A phenylalanine on a loop of the target, a ketosteroid isomerase-related protein from Pseudomonadota, is the landmark of this site: its ring meets side chains from two helices and a loop of the 68-residue starting minibinder. All structures and effects described here come from computation, and none has been measured in an experiment.

Target sequence: MTDKLKPRQAMQKLADDISAGRWQDLHMIYSEDTEVRHPQARDQSALLNGRDGLKAHFERFFSTGVSLKATPIHFHDTTDPEVVIGQFTYHGRNGFGMDRFDLEACFIWRVRDGLVIDTTDFLSQPLAPRN

Starting binder sequence: SVKKMSSEEIYKKILKYKEEAPDLELDESLENFKELQEIYKVNPGSFSESVKELYREFFLSLIWDLMN

This is the structural model for those sequences.
Amino acid sequence: MTDKLKPRQAMQKLADDISAGRWQDLHMIYSEDTEVRHPQARDQSALLNGRDGLKAHFERFFSTGVSLKATPIHFHDTTDPEVVIGQFTYHGRNGFGMDRFDLEACFIWRVRDGLVIDTTDFLSQPLAPRN
Amino acid sequence: SVKKMSSEEIYKKILKYKEEAPDLELDESLENFKELQEIYKVNPGSFSESVKELYREFFLSLIWDLMN
């Protein structure tokens, strides 16, 4: 039997799967009715609706051919055992393989019964990578 | 079929797409980006340094919008 993911484990699985290029089933770590907020979204809805919304989101992004490698996550536990905050950087490369960029992430995740049920995710604008 | 384009033709196309992007739906800009990828696959030698620089600017702006 597979143990249910705890909050740190769920976020670590996202980072690991993305880093390995295993994004096609990544939506499955989210609950069916998950509420994912991106407060910086251009359209100002700031909410990705449900597991299917996450599937579409990942498909759109990774259809560009971008690859991302996550740095180790700096976790901050909270007084709520379902909630974790994680900070890390994605090192990105585009489809040409010669352009690099960084995205700094600060994600606030609630995980219940092994599934991500809501998030508030912040990302930096793409940055030129530092040494 | 996508004909081989000159560097100048590619540059003008990317510039147009970049200038249009604020007024387009995100899926439309993504389609424009995918067309540029196909143009590159057909004739990578036509991506001069100035074309690559403009392509990078368009690409990073699109990535930001797609991530959010």
């Amino acid at each position: 039997m597979t143990d249910k993911l705890k909050p740190r484990q769920a976020m670590q699985k996202l980072a690991d799967d993305i880093s390995a290029g295993r994004w096609q089933d990544l939506h499955m770590i989210y609950s069916e009715d998950t509420e994912v907020r991106h407060p910086q979204a251009r359209d100002q809805s700031a909410l990705l609706n449900g597991r299917d919304g996450l599937k579409a989101h990942f498909e759109r992004f990774f259809s560009t051919g971008v690859s991302l490698k996550a740095t180790p996550i700096h976790f901050h536990d909270t007084t709520d055992p379902e909630v974790v905050i994680g900070q890390f950087t994605y090192h990105g490369r585009n489809g040409f393989g010669m352009d690099r960029f960084d995205l700094e992430a600060c994600f606030i995740w609630r995980v219940r019964d092994g599934l991500v049920i809501d998030t508030t995710d912040f990302l930096s604008q793409p940055l030129a990578p530092r040494n | 079929s996508v004909k081989k384009m000159s560097s100048e033709e590619i540059y003008k196309k990317i510039l147009k797409y970049k200038e249009e992007a604020p007024d387009l739906e995100l899926d439309e800009s993504l389609e424009n980006f995918k067309e540029l990828q196909e143009i590159y696959k057909v004739n990578p030698g036509s991506f001069s340094e100035s074309v690559k620089e403009l392509y990078r600017e368009f690409f990073l702006s699109l990535i930001w919008d797609l991530m959010n």

That landmark is target Phe96. The binder's third helix runs from there across target Val66, Phe101 and Phe61 and ends near target His38, Gln40 and Ala41, while its second helix lies along target Arg60, Ser63 and Thr64. Each candidate is built on and compared with the reference, the best design up to that point.

W64F, in the third helix, is computed to be favorable. The tryptophan lies against target Gln40 and the stretch from Leu123 to Pro126; phenylalanine keeps Ser124, Gln125 and Pro126 and lets go of Gln40 and Leu123. Binder Asp27 also gains a salt bridge with target Arg60. The smaller ring may let the binder settle more comfortably. This candidate becomes the reference.

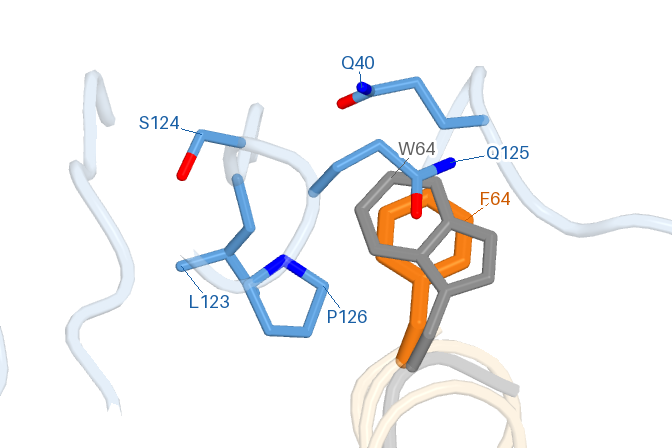
W64F beside target Gln40 and Leu123 to Pro126, with the old side chain gray, the new one orange and target residues blue. Dashes in these pictures mark polar contacts in a single prediction; the text counts only contacts that most of the models share.

I63S, one position earlier, is computed to be unfavorable. Isoleucine rests on target Phe61, Val66 and Phe101, whereas serine only grazes Phe61. A new backbone hydrogen bond from binder Met67 to target His57 comes with the loss of that methionine's contact with target Tyr90. A small polar residue probably leaves this hydrophobic patch underfilled.

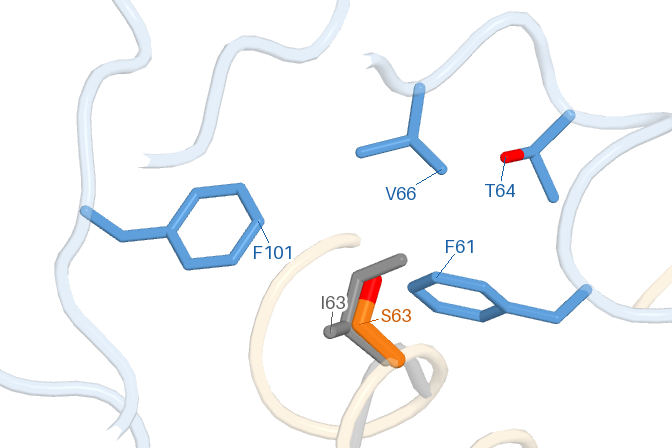
I63S with target Phe61, Thr64, Val66 and Phe101.

Q37Y/R56L is computed to be strongly unfavorable. In the reference, binder Gln37 on the second helix hydrogen-bonds to the backbone of target Thr64 and touches Phe96. Binder Arg56 on the third forms a salt bridge with target Asp99 and a hydrogen bond to the Arg100 backbone. The candidate yields no reliable model of the complex, so its contacts cannot be read and neither edit can be singled out.

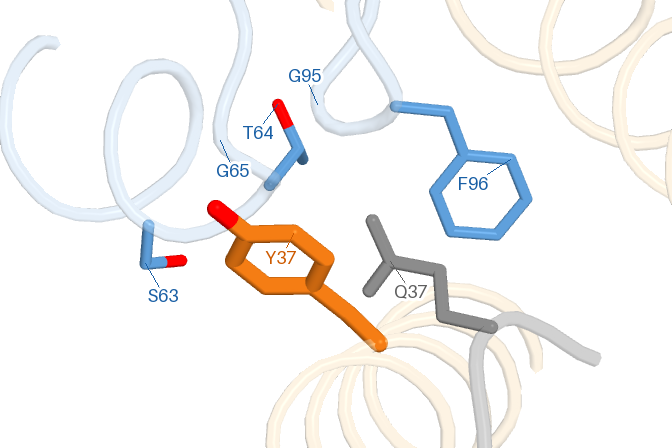
Q37Y with target Ser63, Thr64, Gly65, Gly95 and Phe96.

F33L, in the second helix, is computed to be strongly unfavorable on its own. Both side chains sit against target Thr64, but binder Lys34 loses its hydrogen bond to target Ser63, and binder Ile63 comes away from target Phe101. These shifts hardly explain so large an effect, though a broad ring may position the helices better than leucine does.

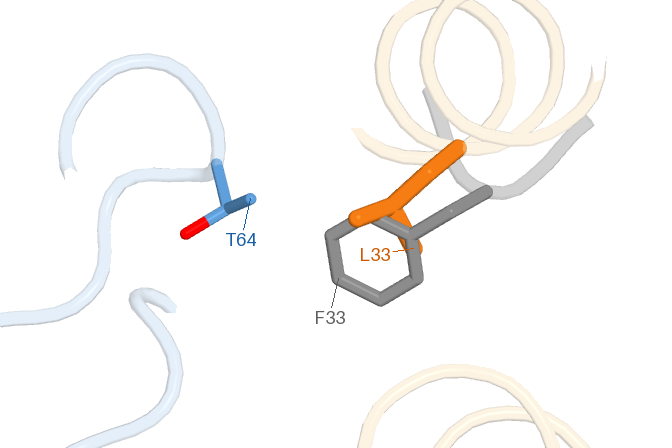
F33L against target Thr64.

F33K/Q37D is computed to be unfavorable as well. The new lysine stays on target Thr64 and hydrogen-bonds to its backbone, while the aspartate, shorter than glutamine, gives up its own bond to that backbone and keeps only target Phe96. Binder Lys34 leaves target Ser63. Burying charges here may be costly, but the two edits are not separated.

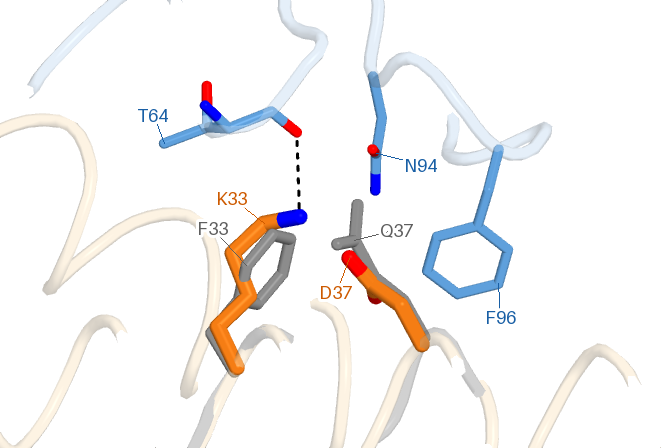
F33K/Q37D with target Thr64, Asn94 and Phe96.

For L30F/L60M, the result is computed to be strongly unfavorable. On the second helix, phenylalanine leans on target Thr64, which Leu30 only brushes; on the third, methionine keeps the leucine's partners, target Phe101 and Pro126. Binder Phe33 loses target Thr64, and binder Lys34 loses Ser63. The added ring may displace its neighbors, although a cost from the methionine cannot be excluded.

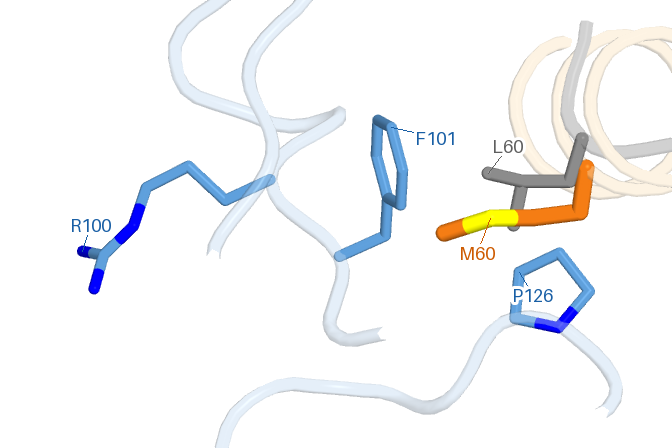
L60M with target Arg100, Phe101 and Pro126.

L30V/L66I is also computed to be strongly unfavorable. Valine remains at the fringe of target Arg60, Ser63 and Thr64. Isoleucine, near the end of the third helix, sits closer to target Arg60 and Phe61 than leucine does, but binder Met67 loses target Tyr90 and Leu103. Both new residues are beta-branched and less suited to helices, which could disturb the seating of the methionine.

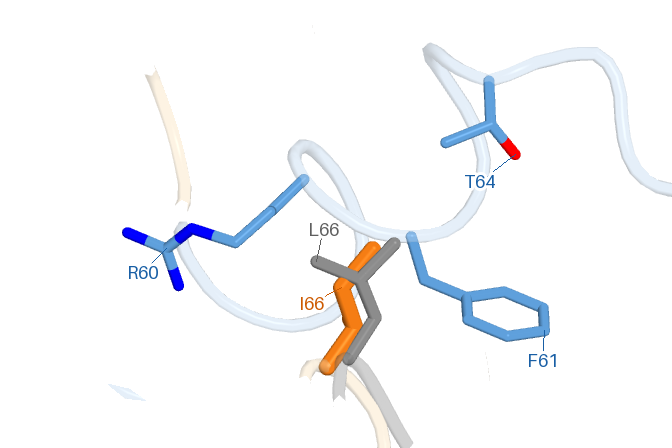
L66I with target Arg60, Phe61 and Thr64.

R56Q is computed to be roughly neutral. Glutamine gives up the salt bridge with target Asp99 and the bond to the Arg100 backbone, and instead hydrogen-bonds to target Asn94 and the Asp99 backbone. The positive charge thus seems dispensable when other polar contacts replace it. The reference keeps Arg56.

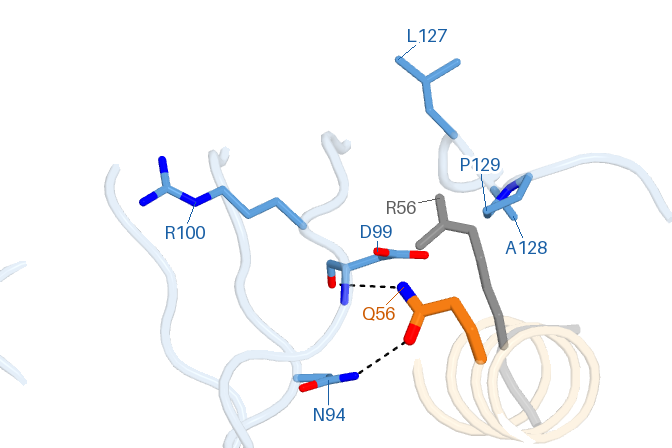
R56Q with target Asn94, Asp99, Arg100, Leu127, Ala128 and Pro129.

F33Y/N68Q is computed to be favorable. Tyrosine keeps an aromatic ring on target Thr64. At the binder's C terminus, glutamine retains the asparagine's contacts with target Gln40 and Ala41, and its backbone hydrogen-bonds to target His38. That bond also appears with Asn68 in some earlier candidates, so it does not establish which edit helps. Both edits enter the reference.

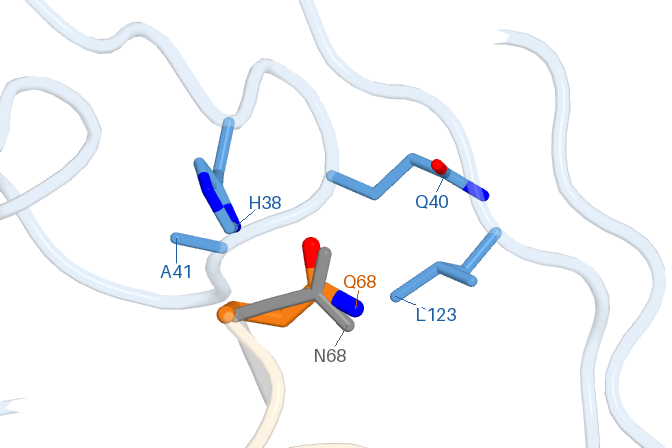
N68Q with target His38, Gln40, Ala41 and Leu123.

Q68Y is computed to be strongly unfavorable. The tyrosine lies against target His38 and Ala41, but the backbone hydrogen bond to His38 and the contact with target Gln40 both disappear. A bulky ring probably fits this partly polar loop less well than a slim, flexible amide.

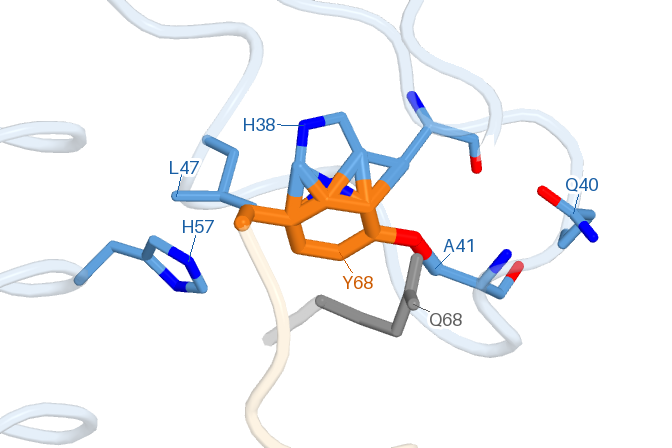
Q68Y with target His38, Gln40, Ala41, Leu47 and His57, the old binder superimposed on the new pose.

The pair Y40G/Q68H is computed to be strongly unfavorable too. Binder Tyr40, on the second helix, covers target Phe96 and Met98; glycine scarcely reaches Phe96 and tends to destabilize helices. Histidine stays on target Gln40 and Ala41 but trades the His38 bond for one to the target Leu123 backbone. Binder Met67 also loses target Leu68 and Tyr90. Either edit could be responsible.

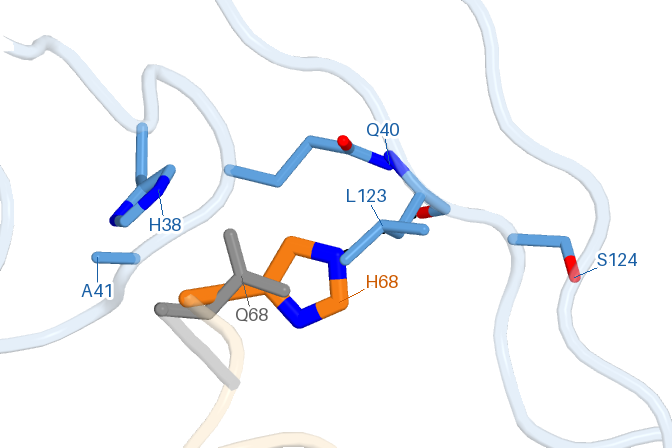
Q68H with target His38, Gln40, Ala41, Leu123 and Ser124.

F47W/Y55F is computed to be favorable. In the loop before the third helix, tryptophan rests on target Met98, which Phe47 hardly reaches. Position 55, without its hydroxyl, shifts from Met98 to target Phe96 and Asp99, and binder Tyr33 gains a hydrogen bond to the target Thr64 backbone. Together the rings plausibly enclose the target's hydrophobic loop better. Both edits are carried into the reference.

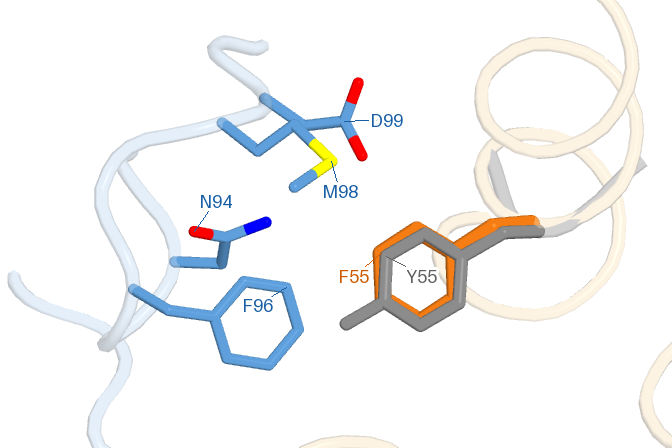
Y55F with target Asn94, Phe96, Met98 and Asp99.

I63V/Q68F is computed to be strongly unfavorable. The shorter valine keeps target Phe61 and Phe101 but no longer reaches Val66. The terminal phenylalanine adds contact with target Leu123 and a backbone hydrogen bond with target Ala46, yet the backbones of binder residues 67 and 68 both lose their bonds to target His38. The result fits the earlier ones for a smaller residue at 63 and a ring at 68, without apportioning the cost.

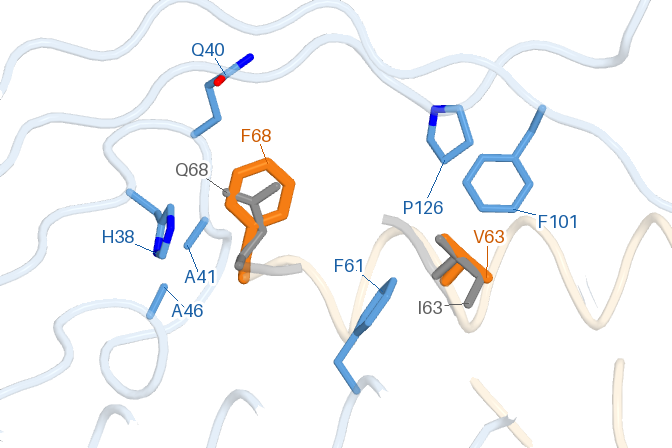
I63V/Q68F with target His38, Gln40, Ala41, Ala46, Phe61, Phe101 and Pro126.

Q37K/K52R is computed to make little difference. Lysine at 37 stays on target Phe96 without the glutamine's bond to the Thr64 backbone. Arginine at 52, early in the third helix, gives up the lysine's contact with target Met98 and finds no steady partner. Neither lost contact appears essential, and the reference stands.

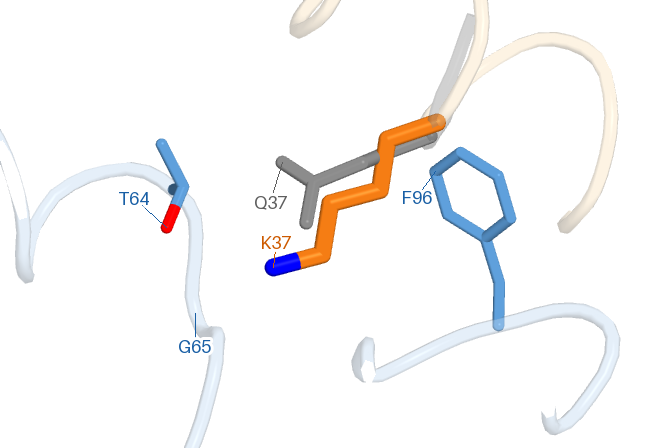
Q37K with target Thr64, Gly65 and Phe96.

R56F/L66Y is computed to be strongly unfavorable. Phenylalanine lies on target Asp99 and Phe101, with no polar bonds to replace the arginine's. Tyrosine keeps target Phe61 and loses Arg60, and the backbone bond to target His57 passes from binder Met67 to Tyr66. Binder Lys34 also leaves target Ser63. An acidic group left without a partner and crowding at 66 are both plausible causes.

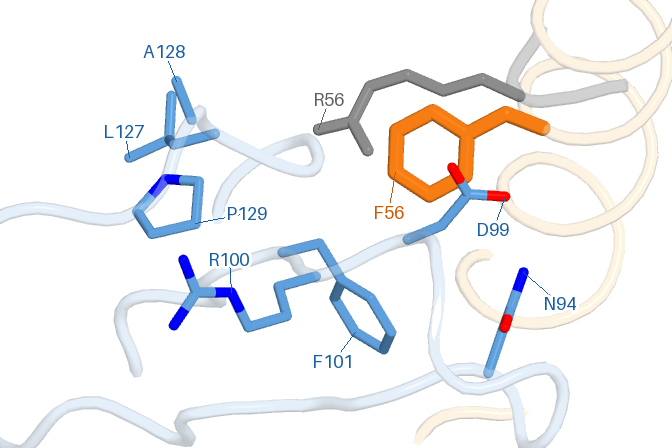
R56F with target Asn94, Asp99, Arg100, Phe101, Leu127, Ala128 and Pro129.

With K34F/K52R, the effect is computed to be about neutral. Phenylalanine at 34 still touches target Ser63 but cannot make the lysine's hydrogen bond, while Arg52 only skims target Gly97 and Asp99. Binder Tyr33 gains a bond to target Asn94. The Ser63 bond, lost in several poorer candidates, is therefore unlikely to explain them by itself. Neither edit is kept.

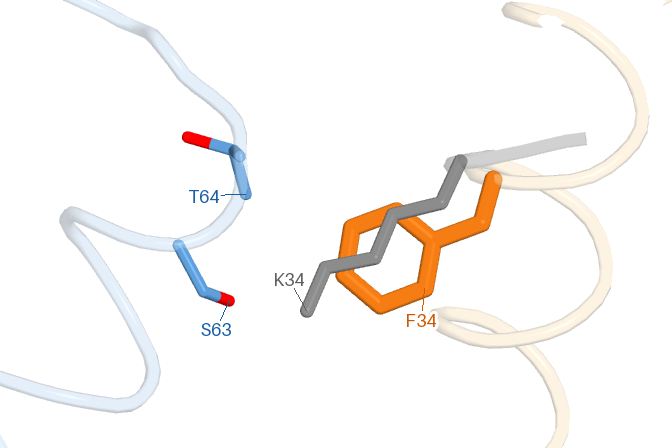
K34F with target Ser63 and Thr64.

L30M/F59Y is computed to be unfavorable. Methionine makes firmer contact than Leu30 with target Arg60 and Thr64. In the middle of the third helix, tyrosine keeps target Asn94 and Phe101 and hydrogen-bonds to Asp99, but loses Val66. Binder Tyr33 switches its bond from the target Thr64 backbone to that of Gly95. The new polar contacts may come at the price of a shifted fit, which either edit could cause.

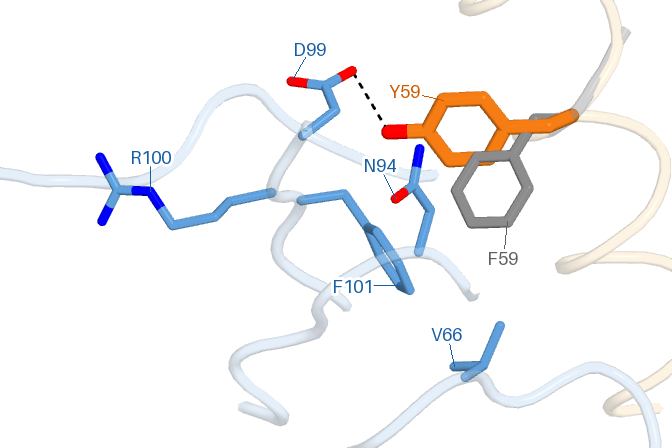
F59Y with target Val66, Asn94, Asp99, Arg100 and Phe101.

Y33F/Q37L is computed to be unfavorable. Phenylalanine stays on target Thr64 and Phe96, and leucine on Phe96, but both hydrogen bonds to the Thr64 backbone vanish. Binder Leu66 also loses target Phe61. Since the bond from position 37 can be dropped with little effect, the cost may lie in losing the tyrosine's bond or in leaving that backbone without either partner.

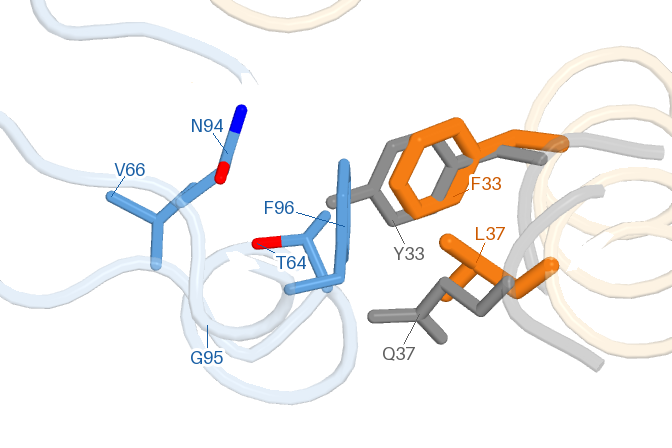
Y33F/Q37L with target Thr64, Val66, Asn94, Gly95 and Phe96.

Y33H/Q37L is computed to be strongly unfavorable. It replaces the same two residues that bond to the target Thr64 backbone and touch Phe96, and no trustworthy pose emerges. It differs from the preceding candidate only at position 33, so alongside Leu37, histidine does worse than phenylalanine. Its smaller, more polar ring may cover this surface poorly.

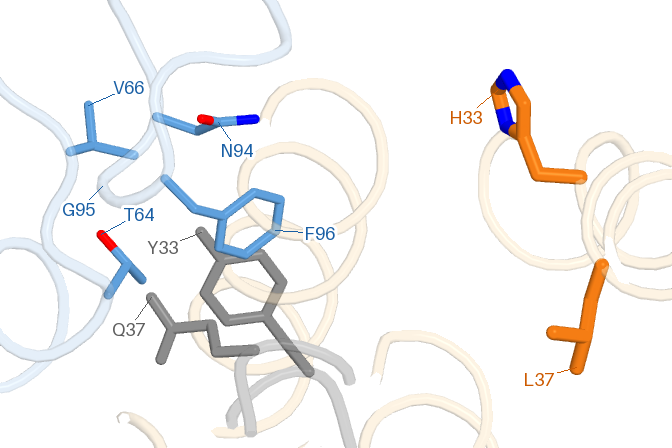
Y33H/Q37L superimposed on the earlier design's pose, with target Thr64, Val66, Asn94, Gly95 and Phe96.

The best design overall carries F33Y/F47W/Y55F/W64F/N68Q. It is computed to be much more favorable than the start, and its interface is predicted with confidence.

Final binder sequence: SVKKMSSEEIYKKILKYKEEAPDLELDESLENYKELQEIYKVNPGSWSESVKELFREFFLSLIFDLMQ

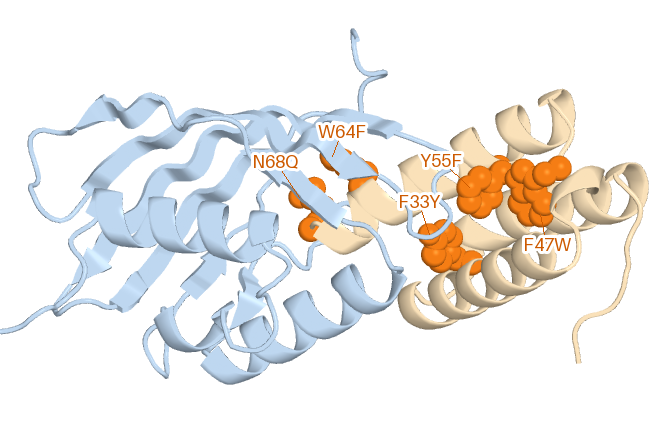
The whole final complex, with the target pale blue, the binder pale orange and the side chains that differ from the start as orange spheres.

The predictions favor a hydrophobic third helix against this target. Binder Phe59, Leu60, Ile63, Leu66 and Met67 together cover the surface around target Phe61, Val66 and Phe101, with Met67 extending to target Tyr90 and Leu103. Position 63 does best with the bulk of isoleucine, and position 64 prefers phenylalanine to tryptophan beside target Pro126. Target Phe96 and Met98 are best served by the aromatic set of binder Tyr40, Trp47 and Phe55. Position 33 wants a large aromatic ring on target Thr64, and the best design uses tyrosine, which also bonds to the backbone there.

Around this core, the predictions favor a hydrogen-bonding side chain at binder position 56, arginine or glutamine, near target Asp99, and a slim amide at 68, with backbone bonds to target His38. Binder Asp27 and Asp65 pair with target Arg60 and Arg42, though neither is edited here. Positions 34 and 52 appear tolerant, and 37 accepts lysine.

The clearest things to avoid, each seen in a single edit, are leucine at 33, serine at 63 and tyrosine at 68. Paired edits also argue, less firmly, against other rings at 68, hydrophobic residues at 56, glycine at 40, tyrosine at 59, replacing the leucines at 30, 60 and 66, and removing both hydrogen bonds to the target Thr64 backbone.